Biochemist: Our target is the Fe-S assembly protein IscX, and the binder is an antibody Fv.

The target sequence: MSLFWDDTYEIAAALIQSHPEQDPLEVPFTTLHKWITELAEFDDDPNSASEAKLEAIQMAWYEEATG

The starting Fv: VH: EVQLVQSGAEVKKPGASVKVSCKASGYTFTEYPIHWVRQAPGQGLEWIGGILPENGFKYYRRKFQGRVTMTADTSTSTVYMELSSLRSEDTAVYYCARNLYDDDVDSRALAYWGQGTLVTVSS VL: DVQVTQSPSSLSASVGDRVTITCRSSQSLDDDPYFRGLSWYLHKPGKAPQLLIYDVSNRASGVPDRFSGSGSGTDFTLTISSLQPEDFATYYCLQSSYIVFTFGQGTKVEIK

Predicted starting complex, target first:
């Protein structure tokens, strides 16, 4: 299953699985971008990330990890 | 044009709660986070937290965790910040703000600000 | 949280002076060209803050070219090349490289 930047919840779920003990609030956007583009299922343009998309993904990661 | 209009001043007693509103216009409300920032008398600006209205995702500075709740009502394009268990040090002007996420600019810098809401906590 | 410290806390200056304000973060804020999360704000009593500089060095719309920003890593500078009467205010830097934002404590620029 391919992941694209707009797949906010699916990317968040993948980050939880790959970094289960990571506090999402301690991850700078540069690291977040790297980890998302390194996901095996990631199939979007790595250079088309926006800060808005990264922010939405990180918020989703935080909510799912703590909720 | 982007506008953020906040609710009016509030006077509260210690231990009470306050709920401040921020009505947005001039853009697609659900697409962009709204942040809350306060300034107590004689103090600097302090970021409280943010909310993404599309899905209600939110995150707060640890200092406020457990006392602050942010919500969004997409039908009225309005964000709310509720602060509970008020103390005298919560006396401040509270601002809502939106990031500079425009067509040509992709930045988390806070470009659009509400007019501020004075919350006074006194016995 | 990332700590952000401004210096000086206050300064007195005359119209026409060159003013330099610095902001230092406890963590690097600029290790990727895509995510340069440092911005500068002007704040006057009774008014909302005004964005001056975003992403370290870009002037926001309508901001005069006497305002400039620079820096990298942990050290950042706001410069006002020739201070004007309307520039007497308190200035703040903000780090946004992390999802949790942190303001500097502010620098008050007063008339001499």
């Amino acid at each position: 299953m391919s992941l694209f930047w707009d797949d906010t919840y699916e990317i968040a779920a993948a980050l939880i699985q790959s970094h289960p003990e990571q506090d999402p609030l301690e991850v700078p956007f540069t690291t977040l971008h790297k980890w998302i583009t390194e996901l095996a299922e990631f199939d979007d343009d790595p250079n088309s990330a926006s800060e808005a998309k990264l922010e939405a993904i990180q918020m989703a990661w935080y909510e799912e990890a703590t909720g | 044009e982007v506008q953020l209009v906040q609710s009016g001043a509030e006077v509260k007693k210690p231990g009470a709660s306050v709920k401040v509103s921020c009505k947005a216009s001039g853009y697609t409300f659900t697409e962009y986070p709204i942040h809350w920032v306060r300034q107590a008398p004689g103090q600097g600006l302090e970021w409280i937290g943010g909310i993404l209205p599309e899905n209600g995702f939110k995150y707060y500075r640890r200092k406020f965790q457990g006392r602050v709740t942010m919500t969004a009502d997409t039908s009225t394009s309005t964000v709310y910040m509720e602060l509970s268990s008020l103390r005298s040090e919560d006396t401040a002007v509270y601002y809502c703000a939106r990031n500079l996420y425009d067509d040509d600019v992709d930045s988390r810098a806070l470009a659009y600000w509400g007019q501020g809401t004075l919350v006074t906590v006194s016995s | 949280d990332v700590q952000v410290t401004q210096s000086p806390s206050s300064l007195s200056a005359s119209v026409g002076d060159r003013v330099t304000i610095t902001c230092r973060s406890s963590q690097s804020l600029d290790d990727d060209p895509y995510f340069r999360g440092l911005s500068w704000y002007l704040h006057k009593p009774g008014k909302a803050p005004q964005l001056l500089i975003y992403d370290v060095s870009n002037r926001a719309s309508g901001v005069p070219d006497r305002f400039s920003g620079s820096g990298s890593g942990t050290d950042f500078t706001l410069t006002i090349s020739s201070l004007q009467p309307e520039d007497f205010a308190t200035y703040y830097c903000l780090q946004s490289s992390y999802i949790v934002f942190t303001f500097g404590q502010g620098t008050k620029v007063e008339i001499k």

What does the site look like?

Structural biologist: It is mostly helical. IscX presents hydrophobic side chains, including Tyr9, Leu25, Phe29 and Met59, among the acidic Glu26, Glu51, Glu55 and Glu63. Every structure and binding effect we discuss is computed, not measured. Numbering runs sequentially along each chain and follows no antibody scheme.

Biochemist: Take light-chain D32T, in CDR-L1. What does the aspartate touch, and how does the variant fare?

Structural biologist: Asp32 rests against IscX Thr30. The predicted effect is neutral, so the starting design remains the current lead. Threonine has no lasting contact with the target, which suggests that the Thr30 contact from this position is dispensable.

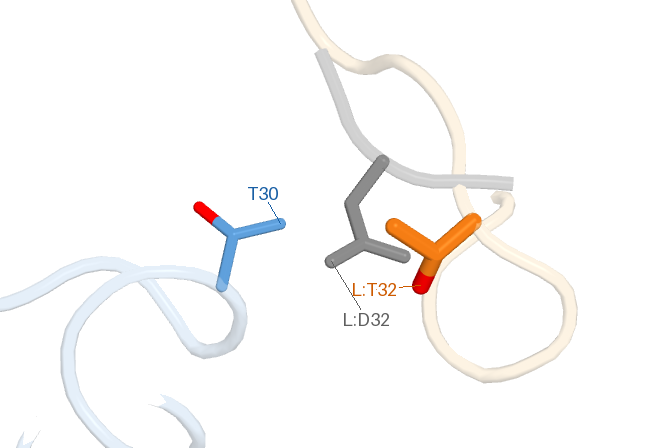
Light-chain D32T beside IscX Thr30, with the old side chain in gray, the new one in orange and the target in blue. Dashes in these pictures mark polar contacts in a single prediction; the text goes by what most predictions agree on, which may be fewer bonds.

Biochemist: What about heavy-chain I51N, in CDR-H2?

Structural biologist: Ile51 only grazes IscX Met59. The variant ranks about the same and is not kept. Asparagine is just as peripheral, so the target probably senses little of the change in polarity.

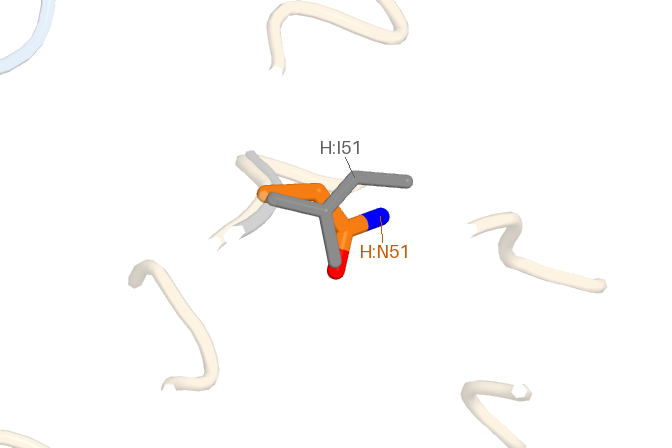
Close-up of heavy-chain I51N.

Biochemist: And heavy-chain N55Y, in the same loop?

Structural biologist: Asn55 just brushes IscX Tyr9. This variant ranks better and becomes the current lead. The new tyrosine lies against Tyr9, and its larger ring plausibly fills space that asparagine leaves open. Elsewhere, a hydrogen bond to IscX Glu55 passes from heavy-chain Tyr59 to heavy-chain His35.

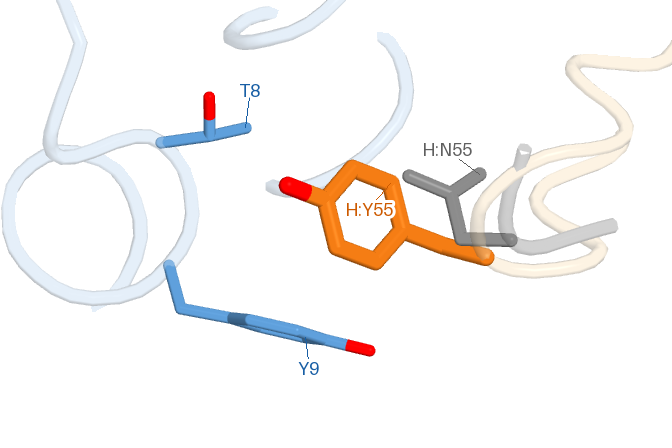
Heavy-chain N55Y with IscX Thr8 and Tyr9.

Biochemist: In CDR-H3, what does heavy-chain D106I do?

Structural biologist: Asp106 sits against IscX Ser50 and Glu51 and hydrogen-bonds to the target backbone at Glu51 and Ala52. The mutation is expected to hurt, so aspartate stays. Isoleucine merely skims IscX Ala49, Ser50 and Glu51. A carboxylate suits the exposed backbone amides where a helix begins, and a hydrocarbon cannot accept their hydrogen bonds, which likely explains the loss.

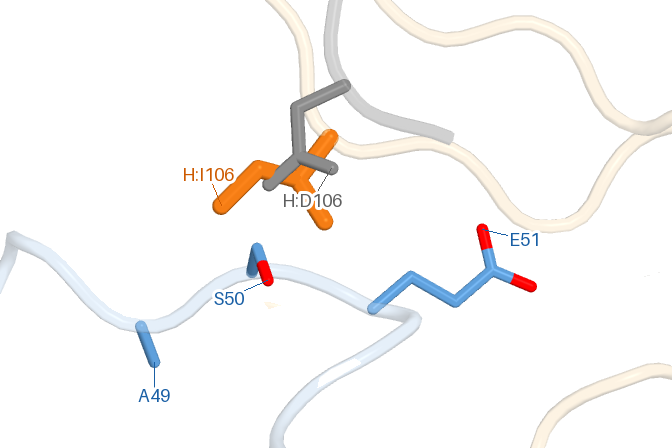
Heavy-chain D106I with IscX Ala49, Ser50 and Glu51, the old binder superimposed on the new pose.

Biochemist: Heavy-chain R108K exchanges one positive side chain for another. How does it compare?

Structural biologist: Arg108 contacts IscX Phe29 and Glu51, makes a backbone hydrogen bond to Glu51 and forms a salt bridge with Glu55. The variant underperforms in silico and is dropped. Lysine preserves everything but the salt bridge. Charge alone seems insufficient, and arginine's longer reach and broad guanidinium group may be what count.

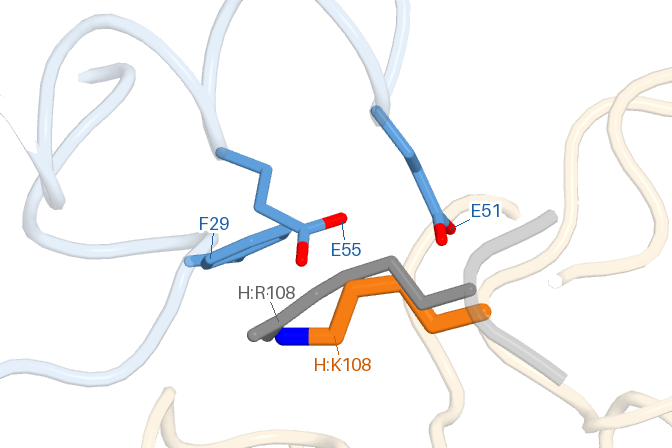
Heavy-chain R108K with IscX Phe29, Glu51 and Glu55.

Biochemist: What happens with light-chain F101R, in CDR-L3?

Structural biologist: Phe101 has no consistent contact with IscX. The predicted effect is positive, and this becomes the current lead, with heavy-chain N55Y retained. Arg101 forms a salt bridge with IscX Glu55, while heavy-chain Arg108 gives up its own. The hydrogen bond to that glutamate also returns from heavy-chain His35 to Tyr59. The likely benefit is that an idle position now supplies a complementary charge to an acidic surface.

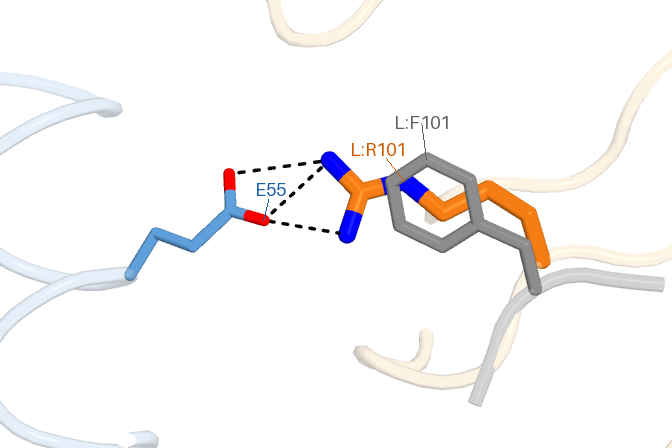
Light-chain F101R with IscX Glu55.

Biochemist: And light-chain Y98I, nearby?

Structural biologist: Tyr98 lies along IscX Glu26, Val27 and Pro28. The variant ranks worse, leaving the lead unchanged. Isoleucine reaches only Pro28, so a short, branched side chain apparently cannot cover this stretch as the flat ring does.

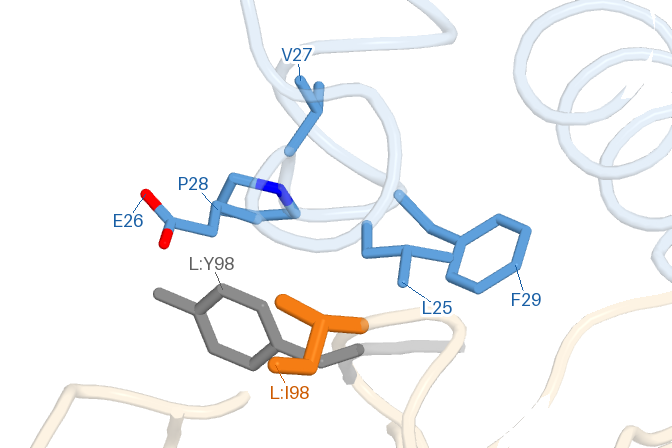
Light-chain Y98I with IscX residues Leu25 through Phe29.

Biochemist: How about light-chain P33D, in CDR-L1?

Structural biologist: Pro33 does not engage the target in any sustained way. The variant outperforms the current lead in silico and replaces it. Aspartate makes no lasting contact either, so the contacts do not explain the gain. Removing proline could alter the loop's flexibility, but that is conjecture.

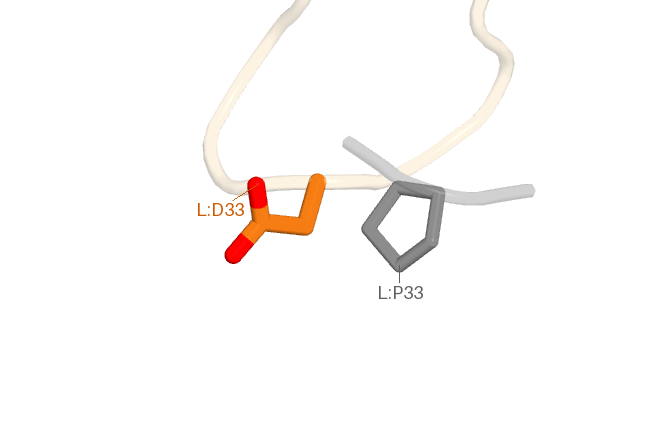
Close-up of light-chain P33D.

Biochemist: What does light-chain S97R do in CDR-L3?

Structural biologist: Ser97 shares a backbone-to-backbone hydrogen bond with IscX Phe29. The predicted effect is strongly negative, and serine stays. Arginine keeps that bond and adds a contact with IscX Pro28, so no lost contact accounts for the drop. Its bulk or charge may be hard to accommodate where the two backbones come so close.

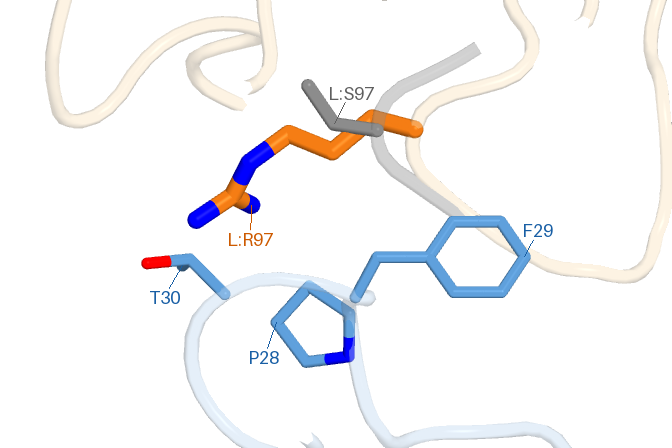
Light-chain S97R with IscX Pro28, Phe29 and Thr30.

Biochemist: Light-chain F35N replaces a CDR-L1 ring with a small amide. What follows?

Structural biologist: Phe35 touches IscX Thr30, His33 and Leu54. The variant ranks roughly level with the current lead, which stays in place. Asparagine loses those contacts, while heavy-chain Pro33 picks up IscX Met59 and heavy-chain Tyr101 picks up IscX Glu51 and Ala52. Those gains may compensate, or the ring may contribute less than its contacts suggest.

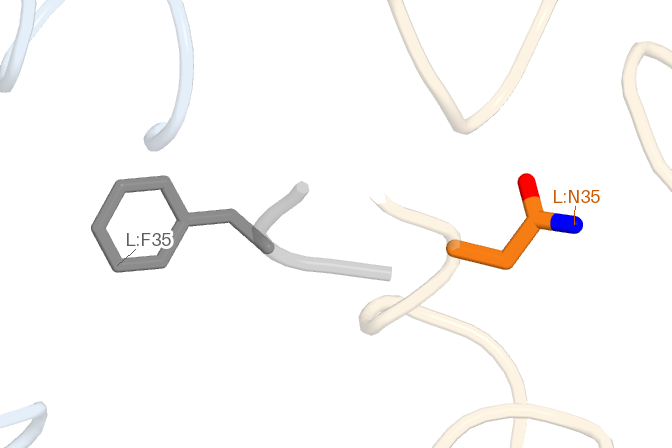
Light-chain F35N, with the old binder superimposed on the new pose.

Biochemist: Back in CDR-H3, what about heavy-chain R108Y?

Structural biologist: In the current lead, Arg108 contacts IscX Phe29 and Glu51, and its salt bridge is now to Glu51. Tyrosine ranks worse and is not adopted. It touches both residues but cannot form an ion pair. Lysine and tyrosine each keep the packing and lose a salt bridge, which points to that bridge as arginine's advantage.

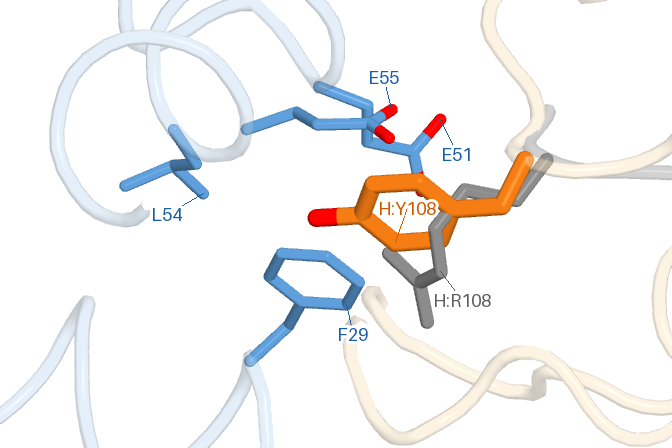
Heavy-chain R108Y with IscX Phe29, Glu51, Leu54 and Glu55.

Biochemist: And light-chain I99D?

Structural biologist: Ile99, in CDR-L3, nestles among IscX Leu25, Phe29, Gln58 and Met59. This mutation is expected to hurt badly and is rejected. Aspartate retains Phe29 and Gln58, loses the leucine and methionine, and brings a negative charge close to IscX Glu55. Poorer hydrophobic packing and charge repulsion probably both contribute.

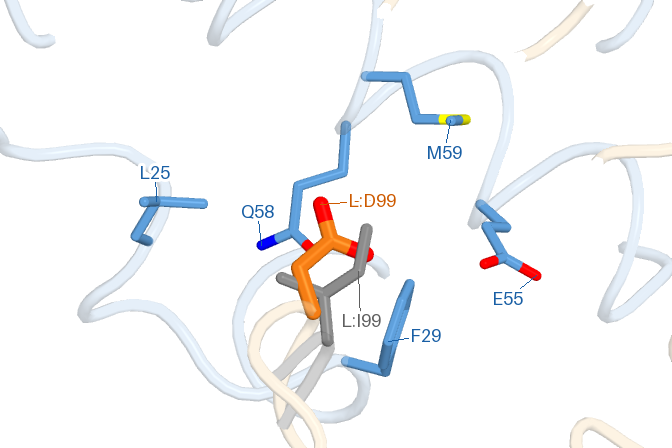
Light-chain I99D with IscX Leu25, Phe29, Glu55, Gln58 and Met59.

Biochemist: Heavy-chain D106R puts a positive charge near the acidic surface. How does it rank?

Structural biologist: Asp106 still meets IscX Ser50 and Glu51 and hydrogen-bonds to the Glu51 backbone. The variant ranks far worse, so the lead holds. Arginine bonds instead to the backbone of IscX Asn47 and Ala49, and heavy-chain Arg108 loses its salt bridge to Glu51. Together with the isoleucine result, this suggests that the position needs a short hydrogen-bond acceptor, whatever the target's overall charge.

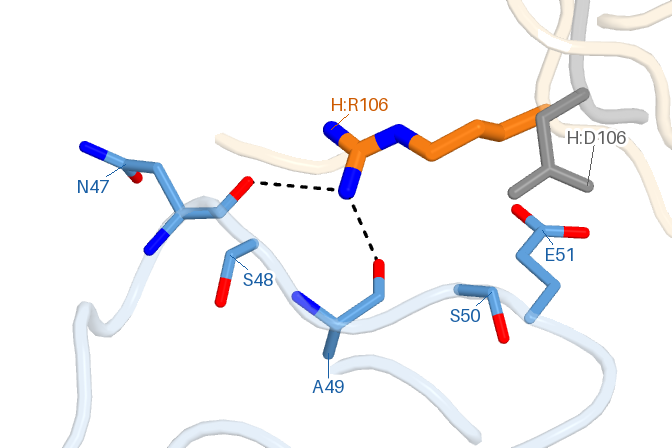
Heavy-chain D106R with IscX residues Asn47 through Glu51.

Biochemist: What about light-chain S96I, in CDR-L3?

Structural biologist: Ser96 has only a glancing contact with IscX Phe29. The variant underperforms by a wide margin in silico and is set aside. Isoleucine finds no stable partner on the target. Light-chain Ser97 also loses its backbone bond to Phe29, and light-chain Phe35 loses IscX His33. The extra bulk may disturb how these loops sit.

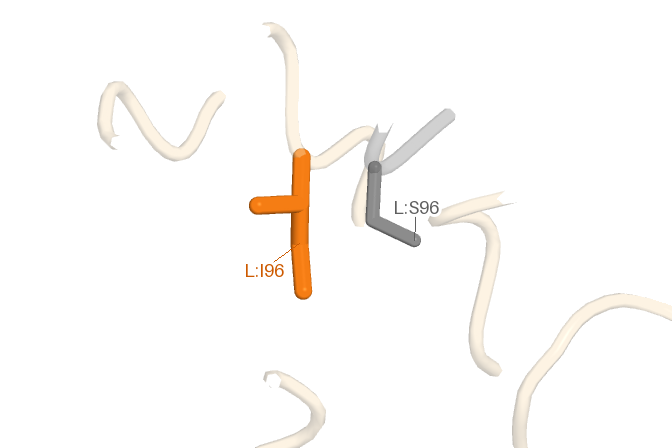
Close-up of light-chain S96I.

Biochemist: How does light-chain I99M compare?

Structural biologist: Again, isoleucine lies among IscX Leu25, Phe29, Gln58 and Met59. The mutation is expected to make little difference, and it is not carried forward. Methionine touches the same residues. Set beside aspartate, it suggests that hydrophobic character matters more here than exact shape.

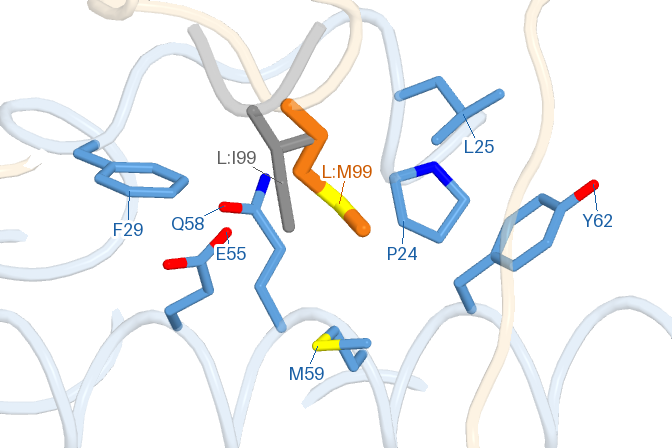
Light-chain I99M with surrounding IscX residues, including Leu25, Phe29, Gln58 and Met59.

Biochemist: And light-chain S96W?

Structural biologist: The serine, as before, scarcely reaches IscX Phe29. The predicted effect is large and negative, so the lead is unchanged. Tryptophan does gain a contact with IscX Glu51, and the contacts alone do not explain the penalty. Since isoleucine also fares so poorly, the likeliest reading is that this position has room only for a small residue.

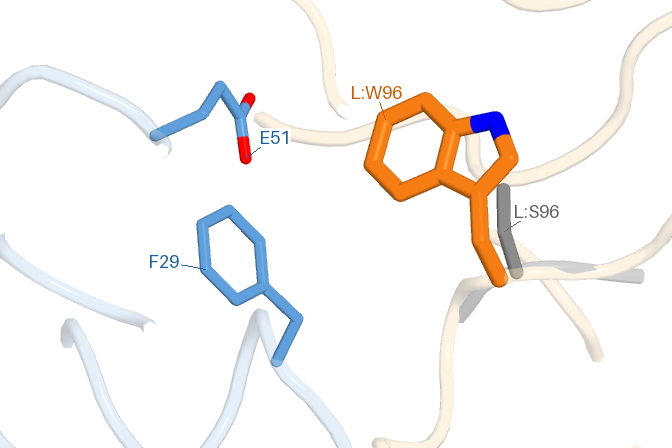
Light-chain S96W with IscX Phe29 and Glu51.

Biochemist: Which design comes out best overall?

Structural biologist: The one combining heavy-chain N55Y with light-chain F101R and P33D. It ranks far better than the start, and its interface is predicted with moderate confidence.

Its sequence: VH: EVQLVQSGAEVKKPGASVKVSCKASGYTFTEYPIHWVRQAPGQGLEWIGGILPEYGFKYYRRKFQGRVTMTADTSTSTVYMELSSLRSEDTAVYYCARNLYDDDVDSRALAYWGQGTLVTVSS VL: DVQVTQSPSSLSASVGDRVTITCRSSQSLDDDDYFRGLSWYLHKPGKAPQLLIYDVSNRASGVPDRFSGSGSGTDFTLTISSLQPEDFATYYCLQSSYIVRTFGQGTKVEIK

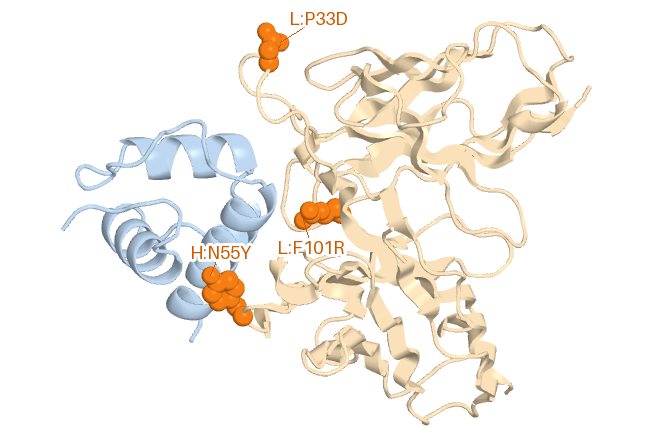
The final complex, with IscX in pale blue, the Fv in pale orange and the side chains that differ from the start as orange spheres.

Biochemist: So what does IscX want from a binder?

Structural biologist: The predictions favor aromatic and hydrophobic cover over its nonpolar surface. That means heavy-chain Tyr55 against IscX Tyr9, light-chain Tyr98 along IscX Glu26 to Pro28, and isoleucine or methionine at light-chain 99 among IscX Leu25, Phe29 and Met59. Heavy-chain Leu52, Phe57 and Tyr59 also line the helix bearing Met59, though no variant tests them.

They also favor precisely placed charges: light-chain Arg101 paired with IscX Glu55, heavy-chain Arg108 paired with IscX Glu51, and heavy-chain Asp106 at the Glu51 backbone. Small serines are preferred at light-chain 96 and 97, where the loop meets the backbone of IscX Phe29. Aspartate is preferred to proline at light-chain 33 for reasons the contacts leave open, while light-chain 32 and 35 appear more tolerant.

On these predictions, avoid bulk at light-chain 96 or 97, a negative charge at light-chain 99, and trading the ring at light-chain 98 for a shorter side chain. Also avoid replacements that sacrifice the polar interactions of heavy-chain Asp106 or Arg108. Although the site is acidic, added positive charge is expected to help only where it finds a carboxylate partner.